Scientist: The target is a bacterial cupin, with this sequence: MKKQNLKHEFYTAEKCFITELSNTSDDPEVSIARARVEPGVTTRRHLLKGTTERYYIVSGKGRVEIGELPPQEVTDGDIVFIPPMCRQRITNTGTDDLIFLAICSPRFVPDAYEDIEDQ

The starting minibinder is: NAQVYNIMRQLSDFSPEEQKMYADRLLDLLKKNGGRPLSPKEAKEFVAMAKREHEERKKLYGN

Colleague: Every structure and effect on binding here comes from a prediction model, so each is a plausible estimate rather than a measurement.

Scientist: The first round puts glutamine in place of Arg9, in the binder's first helix. What happens?

Colleague: The design ranks far lower. Arg9 rests against the target's Phe10 and forms a salt bridge with its Glu20. With glutamine, the model cannot place the binder reliably. Losing the positive charge is a likely reason.

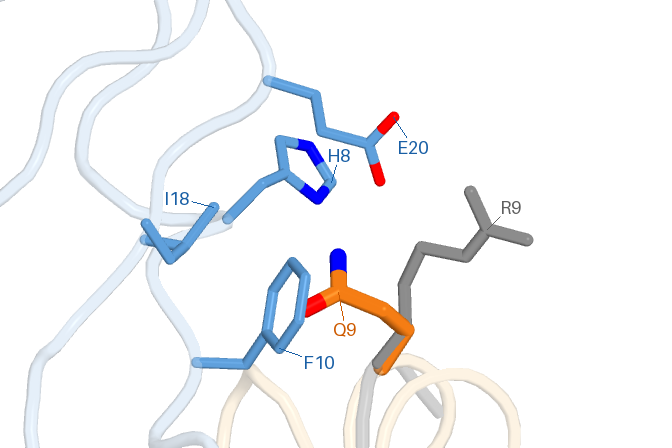
Glutamine (orange) in place of Arg9 (gray), overlaid on the earlier pose, with target His8, Phe10, Ile18 and Glu20 in blue. Throughout, dashed lines are the polar contacts of just the one model drawn; the text follows the consensus of the predictions, so the two can differ.

Scientist: And histidine in place of Arg9?

Colleague: The calculation disfavors it, so arginine stays. The binding position is again uncertain. Histidine is shorter and mostly uncharged, probably making it a poor partner for target Glu20.

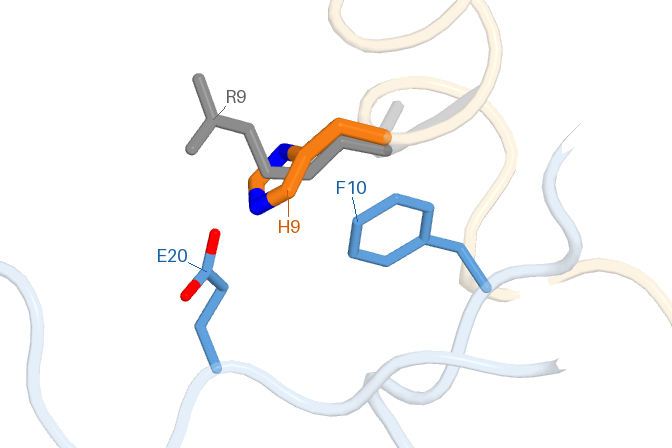
Histidine in place of Arg9, with target Phe10 and Glu20.

Scientist: What about leucine in place of Asn6, in the same helix?

Colleague: That ranks higher and becomes the current lead. Asn6 only grazes target Pro110, whereas leucine settles against it. A nonpolar side chain presumably suits the proline ring better than an amide does.

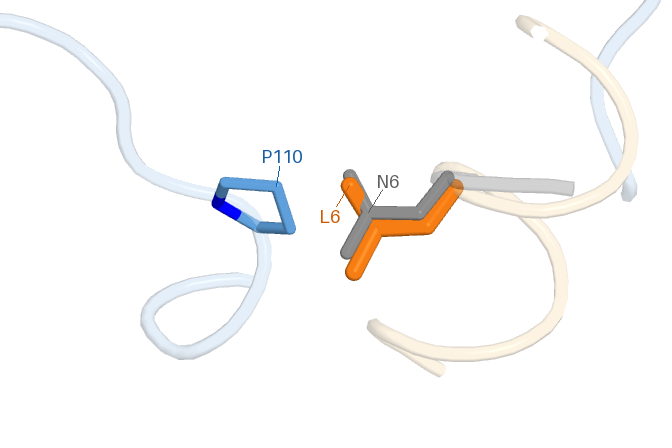
Leucine in place of Asn6, with target Pro110.

Scientist: How does arginine in place of Tyr5, next door, fare?

Colleague: By the model, it is much less likely to bind. Tyr5 lies against target Phe10, Glu20, Phe108 and Pro110, and hydrogen-bonds to that glutamate. Arginine yields no dependable arrangement, perhaps because a flexible, charged chain cannot replace a ring on this largely nonpolar patch.

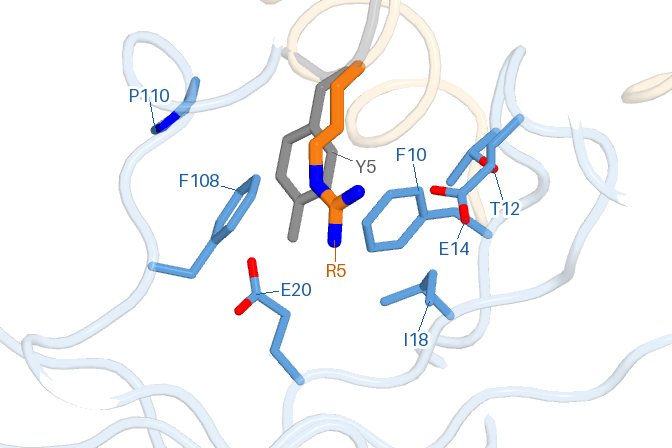
Arginine in place of Tyr5, with target residues including Phe10, Glu20, Phe108 and Pro110.

Scientist: What does proline in place of Ser12 do, in the loop after that helix?

Colleague: It ranks lower. Serine touches target His8, while proline finds no lasting partner. Binder Tyr5 gains contact with target Thr12, but that apparently does not make up for the lost contact or a stiffer loop.

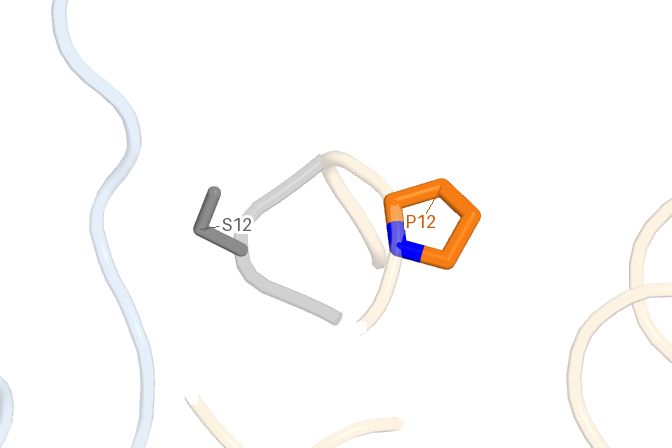
Proline in place of Ser12, with the old binder overlaid on the new pose.

Scientist: And leucine in place of Phe14, in the same loop?

Colleague: This edit is favored, and joins Leu6 in the current lead. Neither residue touches the target consistently, and binder Gln19 loses its packing against target Phe10. The contacts do not explain the gain.

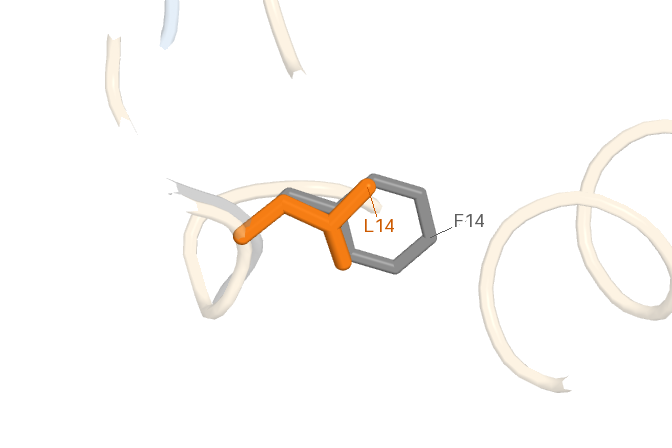
Leucine in place of Phe14, with no target residue near enough to draw.

Scientist: Suppose the binder has isoleucine in place of Tyr5?

Colleague: Then it ranks far lower. Isoleucine keeps target Phe108 and Pro110 and adds Tyr113, but loses Phe10 and Glu20, hydrogen bond included. Binder Ser12 picks up target Phe10. Hydrophobicity alone seems insufficient without tyrosine's reach and hydroxyl.

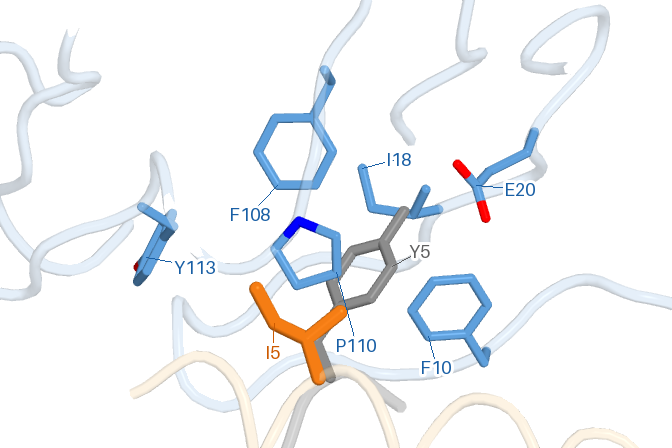
Isoleucine in place of Tyr5, with target residues including Phe10, Glu20, Phe108, Pro110 and Tyr113.

Scientist: This round has tyrosine in place of Gln19, in the binder's second helix. How does it compare?

Colleague: It is strongly disfavored. In the current lead, Gln19 hydrogen-bonds to the backbone of target Tyr11. The variant has no convincing docked position, and the bulky ring may not fit where the amide does.

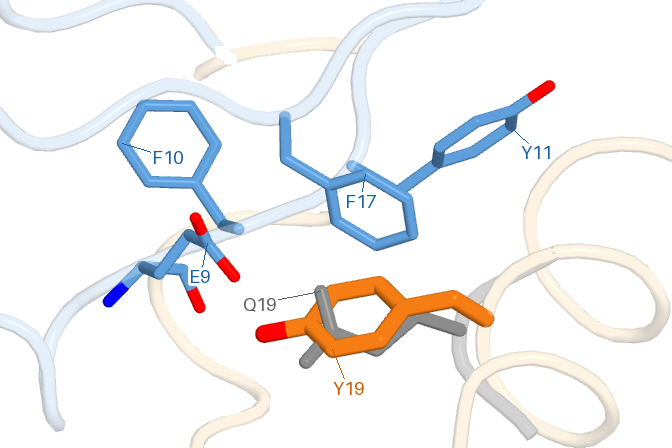
Tyrosine in place of Gln19, overlaid on the earlier pose, with target Glu9, Phe10, Tyr11 and Phe17.

Scientist: What about valine in place of Arg9?

Colleague: Binding is predicted to be far less likely. Valine still meets target Phe10, as binder Ser12 now does too, but the salt bridge disappears and binder Tyr5 stops packing against target Glu20. Together with glutamine and histidine, this suggests the position needs a long, positively charged side chain.

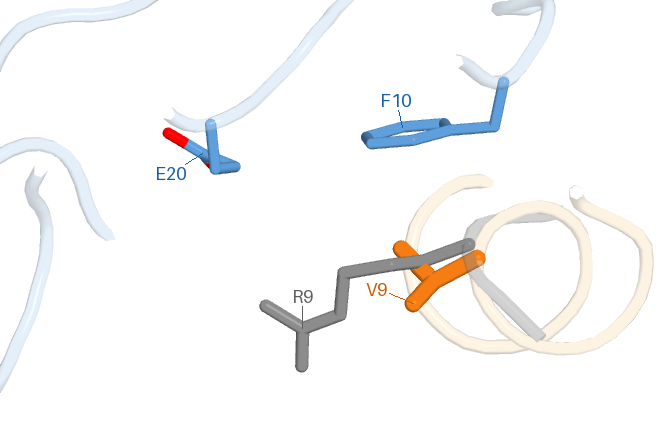
Valine in place of Arg9, with target Phe10 and Glu20.

Scientist: And valine in place of Leu27, farther along the second helix?

Colleague: The ranking is essentially unchanged, and the current lead keeps leucine. Leu27 sits against target Ala13, which the shorter valine hardly reaches. Close packing there appears to contribute little.

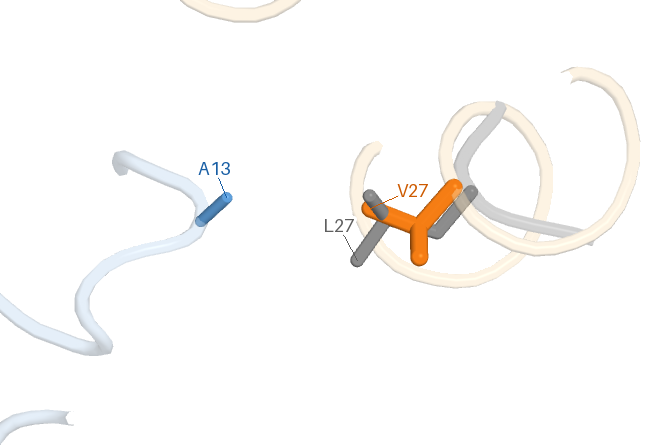
Valine in place of Leu27, with target Ala13.

Scientist: What comes of leucine in place of Ala2, at the start of the first helix?

Colleague: The variant ranks lower. Both side chains touch target Pro110 and Asp111, so the contacts offer no clear cause. A larger greasy group may be awkward beside the charged aspartate.

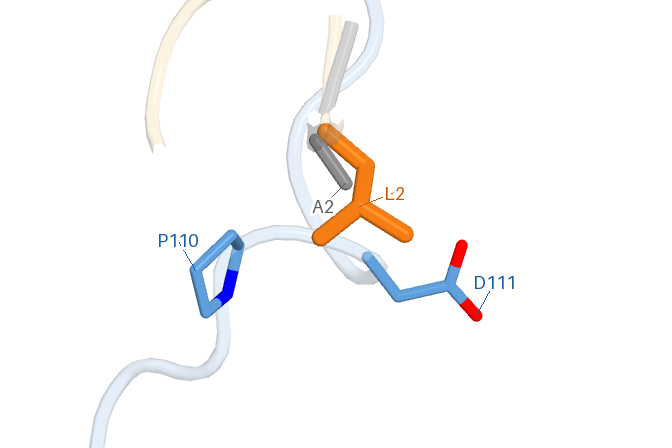
Leucine in place of Ala2, with target Pro110 and Asp111.

Scientist: How about valine in place of Ala23, in the second helix?

Colleague: The model finds it more likely to bind, and the current lead now carries Val23 with Leu6 and Leu14. Alanine contacts target Tyr11, while valine reaches Thr12 as well. Its extra methyl groups plausibly fill space along that target strand.

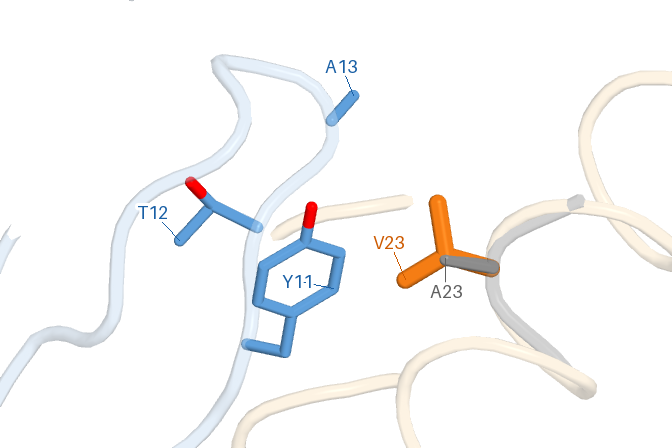
Valine in place of Ala23, with target Tyr11, Thr12 and Ala13.

Scientist: What happens with lysine in place of Tyr5?

Colleague: The calculation heavily disfavors it. Tyr5 in the current lead touches target Thr12 besides its original partners, while lysine leaves the binder's placement unresolved. As with arginine, a charge that could pair with target Glu20 seems no substitute for the ring and hydroxyl.

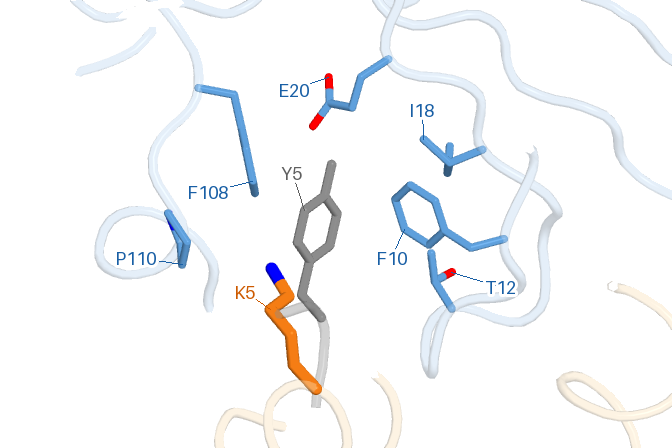
Lysine in place of Tyr5, with target Phe10, Thr12, Ile18, Glu20, Phe108 and Pro110.

Scientist: And leucine in place of Gln19?

Colleague: That ranks far lower. In the current lead, Gln19 again touches target Phe10 and still bonds to the Tyr11 backbone. Leucine nestles against both residues, but its side chain cannot hydrogen-bond, which may leave a target backbone group covered and unpaired.

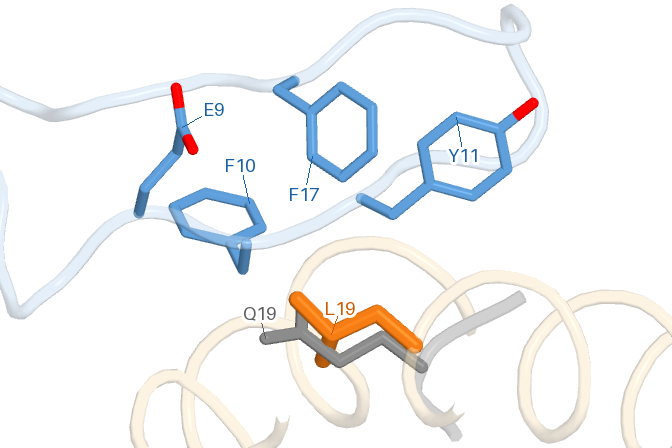
Leucine in place of Gln19, with target Glu9, Phe10, Tyr11 and Phe17.

Scientist: One position along, what does arginine in place of Lys20 do?

Colleague: It makes binding less likely, by the model. Lysine lies across target Tyr11 and Phe17 and forms a salt bridge with Glu38. Arginine retains the bridge and Tyr11 but loses Phe17, suggesting that fit matters alongside charge.

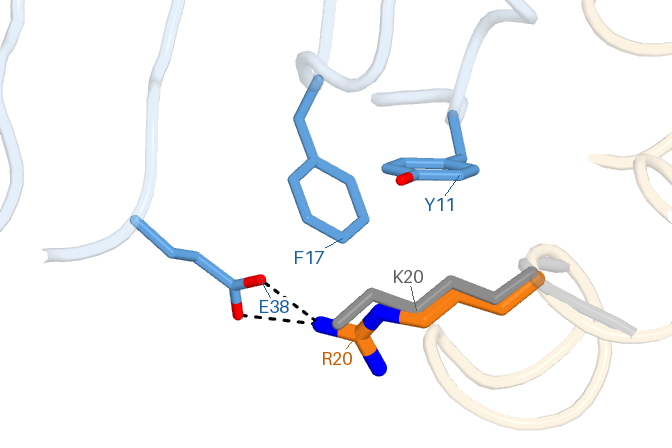
Arginine in place of Lys20, with target Tyr11, Phe17 and Glu38.

Scientist: And methionine in place of Lys20?

Colleague: It is disfavored too. Methionine preserves both aromatic contacts but gives up the salt bridge to target Glu38. Lysine probably outranks both replacements because it supplies the full packing and the charge together.

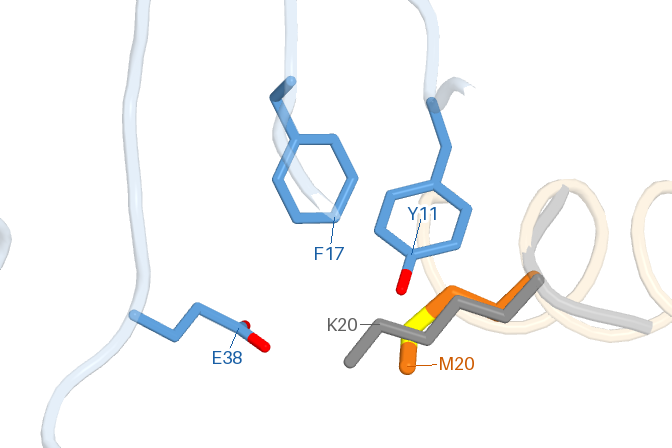
Methionine in place of Lys20, with target Tyr11, Phe17 and Glu38.

Scientist: How does the round with asparagine in place of Gln19 turn out?

Colleague: The design ranks much lower. Asparagine keeps the backbone hydrogen bond to target Tyr11 and touches both Phe10 and Tyr11. Elsewhere, binder Met8 gains target Phe10, and binder Asp13 forms a backbone-to-backbone hydrogen bond with target Lys7. However, binder Ala2 loses target Asp111, and binder Leu27 loses target Ala13. The shorter amide may force the binder to shift to keep its bond.

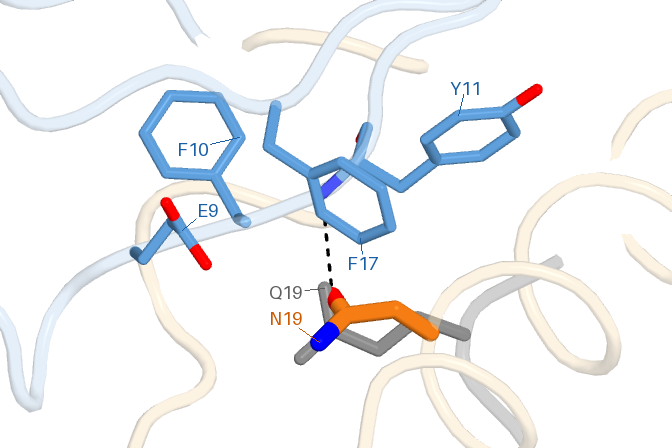
Asparagine in place of Gln19, with target Glu9, Phe10, Tyr11 and Phe17.

Scientist: Which design is best overall?

Colleague: The one with leucine in place of Asn6, leucine in place of Phe14 and valine in place of Ala23. It ranks far higher than the start, and its interface is predicted with confidence.

Its sequence is: NAQVYLIMRQLSDLSPEEQKMYVDRLLDLLKKNGGRPLSPKEAKEFVAMAKREHEERKKLYGN

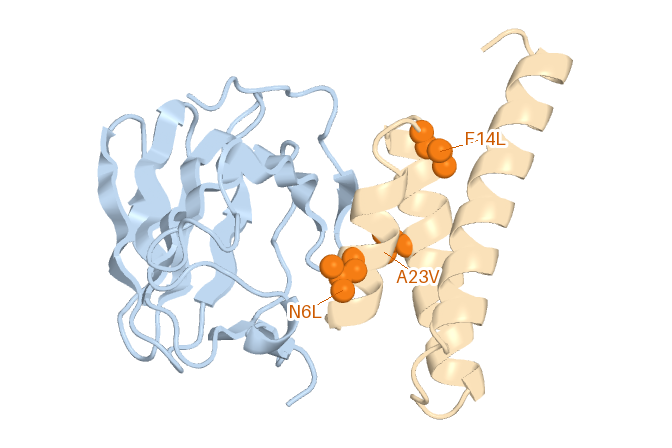
The final complex, with the target pale blue, the binder pale orange and side chains that differ from the start as orange spheres.

Scientist: So what does this target want from a binder?

Colleague: The predictions lean most on binder Tyr5, Arg9 and Gln19. They favor tyrosine to cover the target's Phe10, Phe108 and Pro110 while bonding to its Glu20, arginine to pair with that same glutamate, and an amide of glutamine's length to reach the target's Tyr11 backbone. At binder position 20, they prefer lysine, which combines packing on aromatic rings with a salt bridge.

Around those anchors, they favor modest nonpolar additions: binder Leu6 against target Pro110, and binder Val23 against target Tyr11 and Thr12. Binder Leu14 is favored without a steady contact, and position 27 tolerates leucine or valine. They disfavor leucine at binder position 2, proline at 12, and trading an anchor's hydrogen bond or salt bridge for nonpolar contact alone. Even close relatives, such as asparagine at 19 or arginine at 20, are predicted to make binding less likely.